Mutational analysis of a minibinder designed against a Phytophthora megakarya Crinkler protein

The starting design was a 70-residue minibinder that laid two helices against its target, a Crinkler (CRN) protein from Phytophthora megakarya. Every structure described here, and every gain, loss or neutral effect, is a computational estimate rather than a measurement.

Target sequence: MLKFYCLMAGKNGLLFSVDINKKQMVEDLQNATKDKWSNTLTGVDACELEIQLTKKGDEWRLSIIEHAALQLGEAEIPDNEKIPLTDPSALIEGVLTVAKMPDPPPGQIHLLVVIRQLQRKW

Starting binder sequence: SPFSKEELDEAYEALDEIKEGIYGALAAAVKKRKRSGLSGPKWQKLQMIALDILIVIDEMKEAVDDAKQN

On the binder's first helix, Tyr23, Leu26 and Val30 lay along the target helix running from Ile64 to Leu72, and Lys19 hydrogen-bonded to the backbone of target Gly13. On the second helix, Trp43 and Gln47 met target Ile65, Met48 touched target Pro106 and Gly107, and Leu51, Leu54 and Ile55 covered a hydrophobic patch formed by target Tyr5, Leu15, Phe16 and Ile64. The rest of that helix made mostly polar contacts: Asp58 with the backbone of target Leu15, Glu59 with target Lys36, and Glu62, Asp65 and Asp66 with the target segment from Trp37 to Thr40. Each design was made from, and compared with, the best so far, called the incumbent. All mutations refer to the binder.

Design 1, D16N+R35K+M60L+K61Q, scored far below the starting design. Asp16 in the first helix, Arg35 in the loop and Met60 in the second helix had made no persistent target contact, and Lys61 had only grazed target Asn12 and Leu14. The mutant could not be placed reliably on the target, and the sparse original contacts do not explain so large an effect.

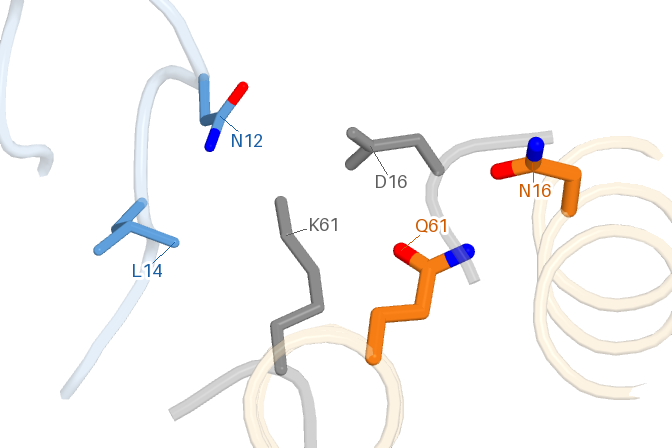
K61Q and D16N are shown near target Asn12 and Leu14, with old side chains in gray, new ones in orange and target residues in blue. Throughout, dashed lines are the polar contacts of just the one model drawn; the text goes by what most predictions agree on, which may be fewer bonds.

Design 2, D58E, underperformed in silico. Asp58 had rested against target Leu14 while hydrogen-bonding to the Leu15 backbone, and glutamate kept only the Leu14 contact. Binder Asp52 gained a hydrogen bond to target Tyr5, but Lys19 lost its bond to Gly13, and Tyr23 and Leu26 lost some packing on the target helix. Because the charge was unchanged, the extra methylene probably put the carboxylate out of register with the target strand.

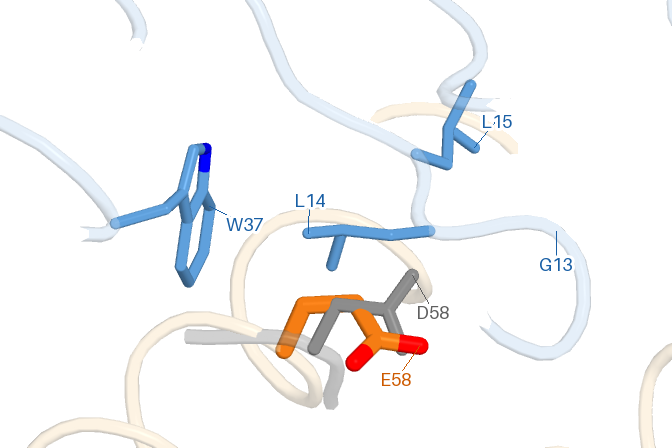
D58E is shown with target Gly13, Leu14, Leu15 and Trp37.

Design 3, Y23K+Q47W+D58Y+E62L, gave a large predicted loss. It replaced the tyrosine that spanned target His67, Ala68, Gln71 and Leu72, put a bulky ring where Gln47 had met target Ile64 and Ile65, and removed both carboxylates that bonded to the target backbone. No dependable binding mode emerged. Any of these mutations could have disrupted the fit, and their effects cannot be separated.

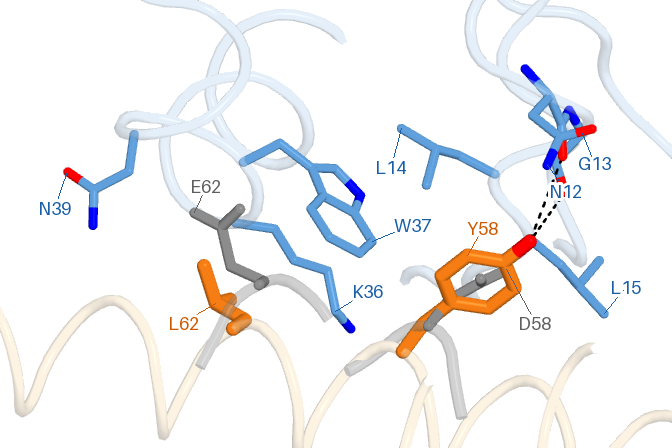
D58Y and E62L are shown with target Leu14, Leu15, Trp37, Asn39 and nearby residues.

Design 4, E20Y+Q69N, outperformed the starting design in silico and became the incumbent. Glu20 in the first helix had had no lasting partner, whereas tyrosine both packed against and hydrogen-bonded to target Gln71. Near the end of the second helix, the shorter Asn69 formed a hydrogen bond with target Asn39, which glutamine had only brushed. These additions at the rim apparently outweighed the loss of binder Met48's contacts with target Pro106 and Gly107, although neither mutation can be credited alone.

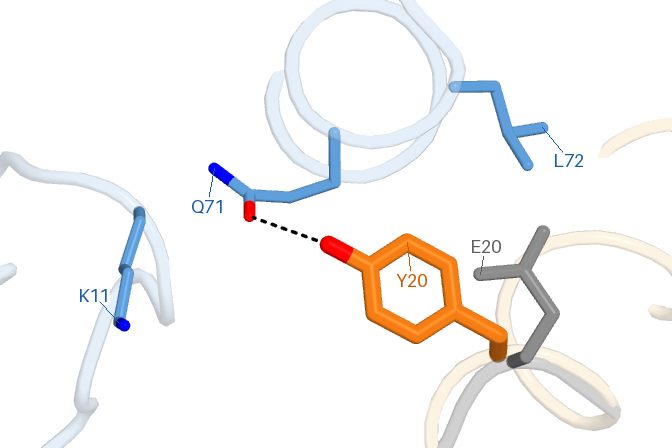
E20Y is shown with target Lys11, Gln71 and Leu72.

Design 5 applied D58E to the new incumbent, and predicted binding was much weaker. Glutamate again stayed against target Leu14 without bonding to the Leu15 backbone. Binder Lys19 again let go of Gly13, and Tyr20 lost its hold on Gln71. The same result in two backgrounds suggests that the reach of the side chain at position 58 also helps to seat the first helix.

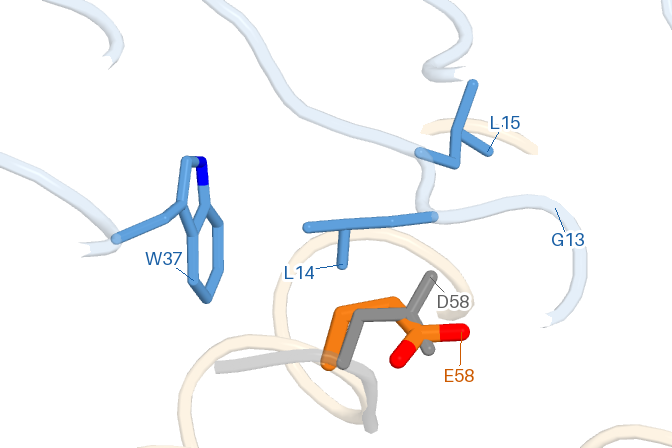
D58E, in the background containing Tyr20, is shown with target Gly13, Leu14, Leu15 and Trp37.

Design 6, K19Q+Q47H+K61E+N69L, was predicted to be severely damaging. In the incumbent, Lys19 had bonded to the backbone of target Asn12 and Gly13, Gln47 had rested on Ile64 and Ile65, Lys61 had lain at the edge of Asn12 and Leu14, and Asn69 had bonded to Asn39. The mutant's position on the target was uncertain. Losing two amines near the backbone carbonyls of the Asn12 loop is one plausible cause, but the mutations at 47 and 69 may also have contributed.

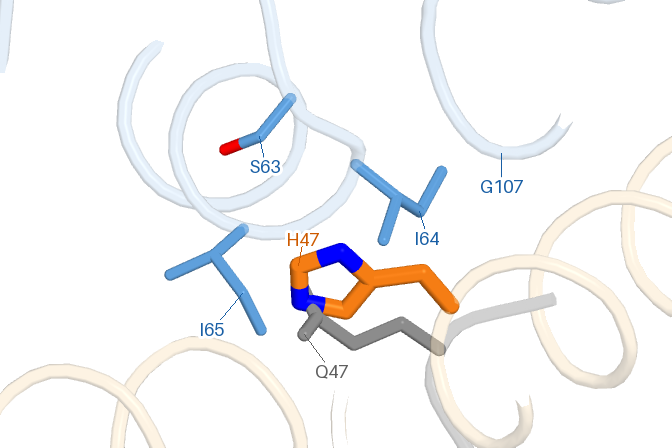
Q47H is shown with target Ser63, Ile64, Ile65 and Gly107.

Design 7, L51E+D66L, scored below the incumbent. Glu51 found hydrogen bonds to the backbone of target Gly107 and Gln108 but gave up leucine's contacts with Leu15 and Ile109. Leu66 leaned on target Asn39 instead of bonding to it. Binder Gln44, Gln47 and Met48 picked up contacts, while Glu62 lost part of its grip on Ser38 and Asn39. The new bonds may not have repaid the cost of placing a charge on the hydrophobic patch, though L51E was not tested alone.

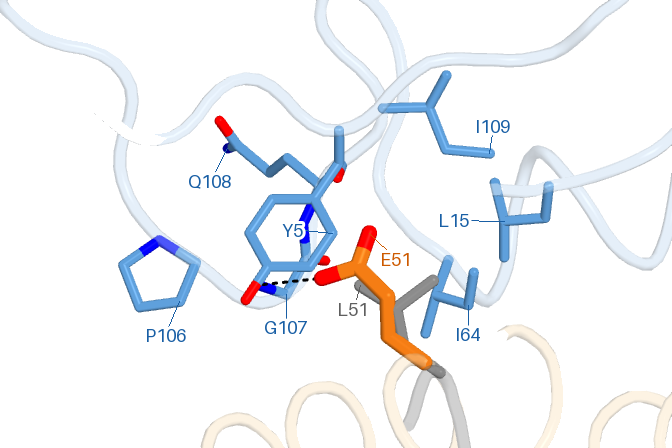
L51E is shown with target Tyr5, Leu15, Ile64 and Pro106 through Ile109.

Design 8, Y23M, produced a predicted loss. Methionine still reached target Ala68 and Gln71, but the hydrogen bond to His67 and the packing on His67 and Leu72 disappeared. Binder Leu26 also lost contact with Ala68, while Met48 regained Pro106. A flexible nonpolar chain appears to be a poor substitute for a broad ring with a hydroxyl on this face of the target helix.

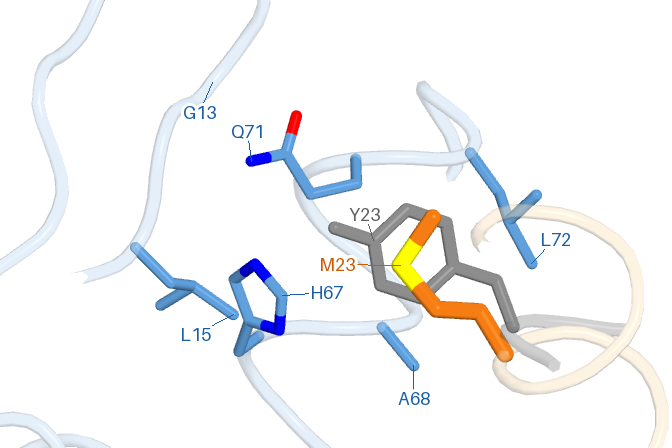
Y23M is shown with target His67, Ala68, Gln71, Leu72 and nearby residues.

Design 9, E62Y, had weaker predicted binding than the incumbent. Glu62 had bonded to the backbone of target Ser38, Asn39 and Thr40 and to the side chains of the latter two. Tyrosine retained the packing on Trp37 and Asn39 but bonded only to Asn39. Binder Asn69 lost its own bond to Asn39, although Met48 returned to Pro106 and Gly107. A carboxylate can accept hydrogen bonds from several consecutive backbone amides, an arrangement that a single hydroxyl probably cannot reproduce.

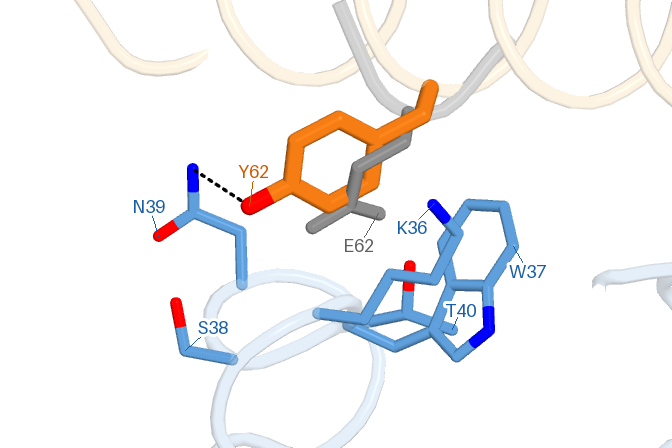
E62Y is shown with target Lys36 through Thr40.

Design 10, G24K+A27I+Q44Y+D66K, was predicted to be advantageous and replaced the incumbent. Gly24 and Ala27 had scarcely reached target Leu72, whereas Lys24 now lay against it and Ile27 covered Ala68 and Ala69. Tyr44 came lightly against target Pro106 and Gly107, and Lys66 exchanged a hydrogen bond to Asn39 for packing. Elsewhere, binder Met48 and Asp65 gained packing, Leu51 and Leu54 lost some, and Tyr20 gave up its bond to Gln71. Filling the space between the first helix and the target's small alanines is a reasonable explanation, but no mutation was isolated.

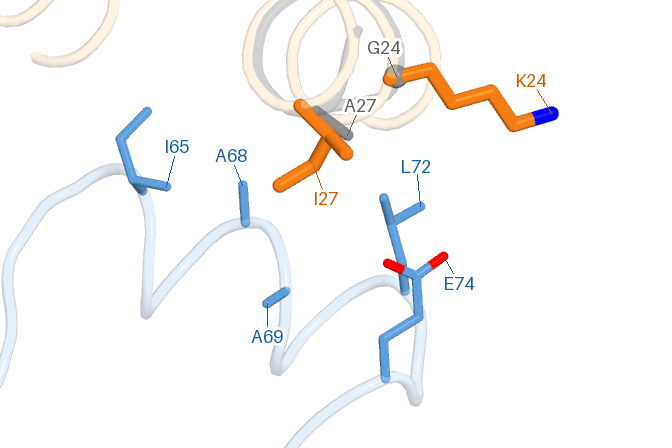
A27I and G24K are shown with target Ile65, Ala68, Ala69, Leu72 and Glu74.

Design 11, I27V+D58N, underperformed by a wide margin in silico. The smaller Val27 touched target Ala68 and Leu72 instead of Ala68 and Ala69, while Asn58 kept both the Leu14 contact and the Leu15 backbone bond. Binder Lys19 shifted from Gly13 to Asn12, and Glu62 and Asp65 each loosened on Asn39. These modest changes do not fully explain the result. The charge at 58 may matter as well as its length, or position 27 may need the larger side chain.

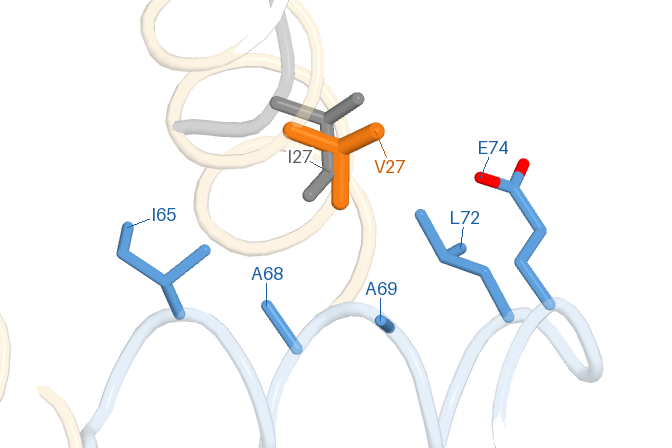
I27V is shown with target Ile65, Ala68, Ala69, Leu72 and Glu74.

Design 12, A25G, was predicted to be tolerated, and the incumbent was kept. Neither residue at this position in the first helix made persistent contact with the target. Glycine generally destabilizes helices, but no such cost was evident in the outcome.

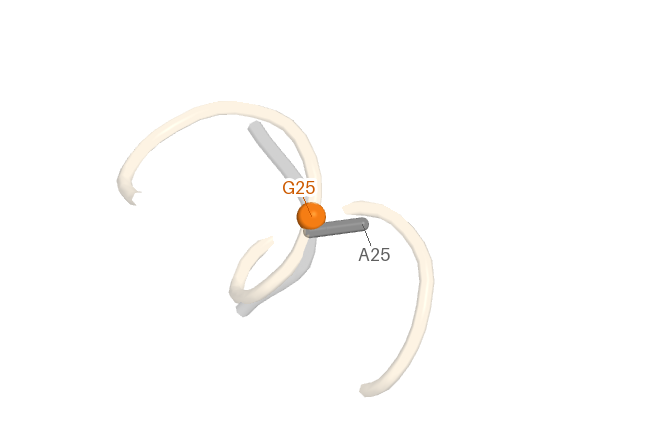
A25G is shown with no target residue close enough to be drawn.

Design 13, L26A+I55V, led to a large predicted loss. Leu26 had covered target Ile65 and Ala68, and alanine only skimmed Ile65. Val55 retained isoleucine's partners, target Tyr5, Leu15 and Phe16. Binder Leu51 moved from Ile64 toward Gly107, Gln108 and Ile109, Gln47 left Ile65, and Glu62 lost a bond to Asn39. Removing hydrophobic bulk from both helices probably let the interface slip. The direct change was greater at 26, but a cost at 55 cannot be excluded.

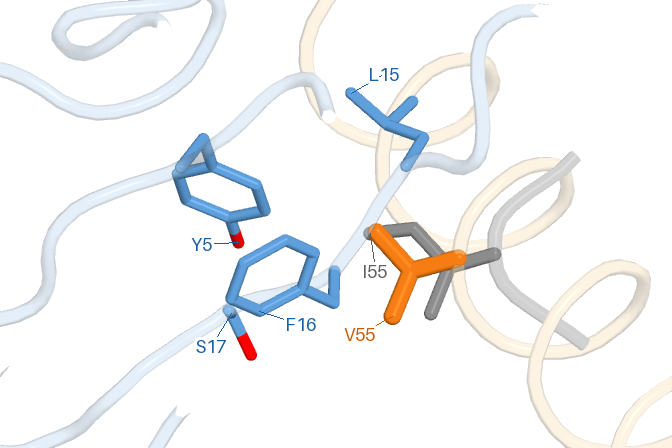
I55V is shown with target Tyr5, Leu15, Phe16 and Ser17.

Design 14, Y20K+G40D+V56F+N69K, scored about level with the incumbent and was not carried forward. Lys20 made only glancing contact with target Leu72, on which Tyr20 had by then settled, and positions 40 and 56 stayed clear of the target. The longer Lys69 bonded to the backbone of target Asn39 and reached Thr42 with both packing and a hydrogen bond. Either these rim positions are permissive, or a gain at one offset a loss at the other.

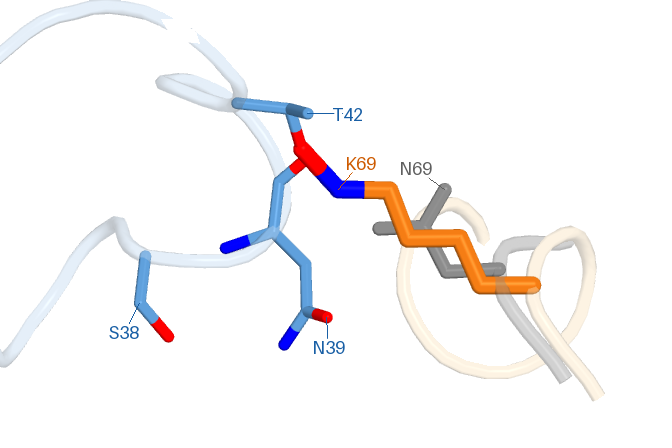
N69K is shown with target Ser38, Asn39 and Thr42.

Design 15, D16N+K68L, left predicted binding essentially unchanged, so the incumbent stood. Asn16 rested against target Asn12 as aspartate had, and position 68 engaged the target in neither form. The charge at 16 thus seemed dispensable, which makes D16N a less likely cause of the loss in design 1, although the background differed.

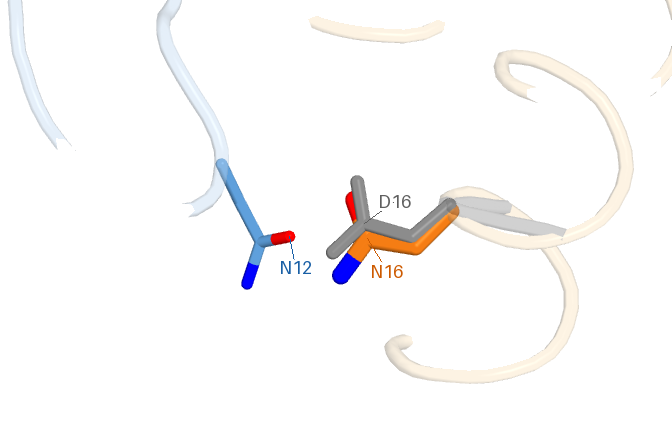
D16N is shown with target Asn12.

Design 16, Y20E+W43F+M48I+K61Q, scored far below the incumbent. Glu20 hardly reached target Leu72, Phe43 stayed on Ile65, and Ile48 kept Pro106 but not Gly107. Lys61 had come to bond with the backbone of target Asn12 and pack on Leu14, and glutamine did neither. Despite new contacts from binder Leu51, Asp52 and Leu54, the backbone bonds from Lys19 to Gly13 and from Glu62 to Ser38 and Asn39 were lost. Every design that replaced Lys61 fared badly, which suggests a role for it, but each carried other mutations.

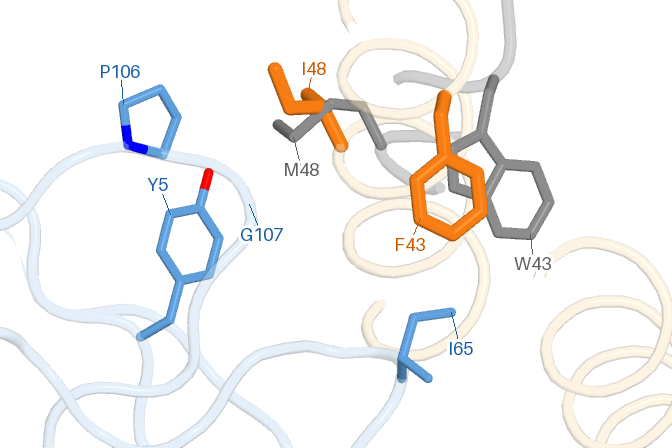
M48I and W43F are shown with target Tyr5, Ile65, Pro106 and Gly107.

Design 17, D65I, gave a predicted gain and became the incumbent. Asp65, late in the second helix, had packed against target Asn39 and bonded to Thr40, and isoleucine kept only the packing. The contacts alone do not explain the improvement. Removing a negative charge one turn from Glu62 may have relieved repulsion, or a nonpolar side chain may have sheltered that residue's hydrogen bonds.

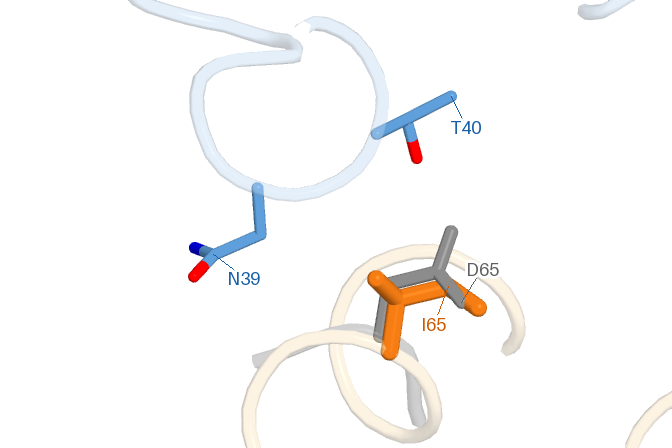
D65I is shown with target Asn39 and Thr40.

Design 17 was the best overall, carrying E20Y+G24K+A27I+Q44Y+D65I+D66K+Q69N. It scored far above the starting design, and its interface was predicted with confidence.

Final binder sequence: SPFSKEELDEAYEALDEIKYGIYKALIAAVKKRKRSGLSGPKWYKLQMIALDILIVIDEMKEAVIKAKNN

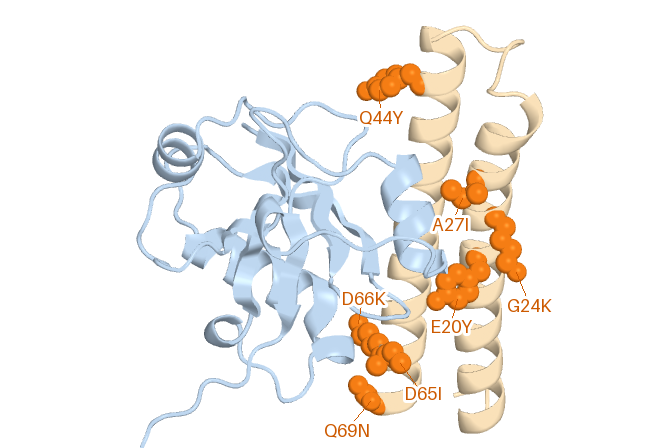
The final complex is shown with the target in pale blue, the binder in pale orange and the side chains that differ from the starting design as orange spheres.

For this target, the predictions favor a binder that combines well-filled hydrophobic contacts with closely fitted bonds to the target backbone. The clearest preferences, each from single mutations, are for tyrosine at 23 against target His67 through Leu72, a short aspartate at 58 against the Leu15 backbone, glutamate at 62 against Ser38 through Thr40, and isoleucine over aspartate at 65 beside Asn39. Combined mutations suggest, less firmly, large aliphatic side chains at 26 and 27 over target Ile65, Ala68 and Ala69, and at 51 and 55 over the patch around Tyr5. They also support keeping lysines at 19 and 61 beside target Asn12 through Leu14. Positions 16, 20 and 69 at the rim, and 25, 40, 56 and 68 away from the target, appear to allow some variation. The changes to avoid are lengthening Asp58, replacing the ring of Tyr23 or the carboxylate of Glu62 and, probably, shrinking or charging the residues on the hydrophobic face.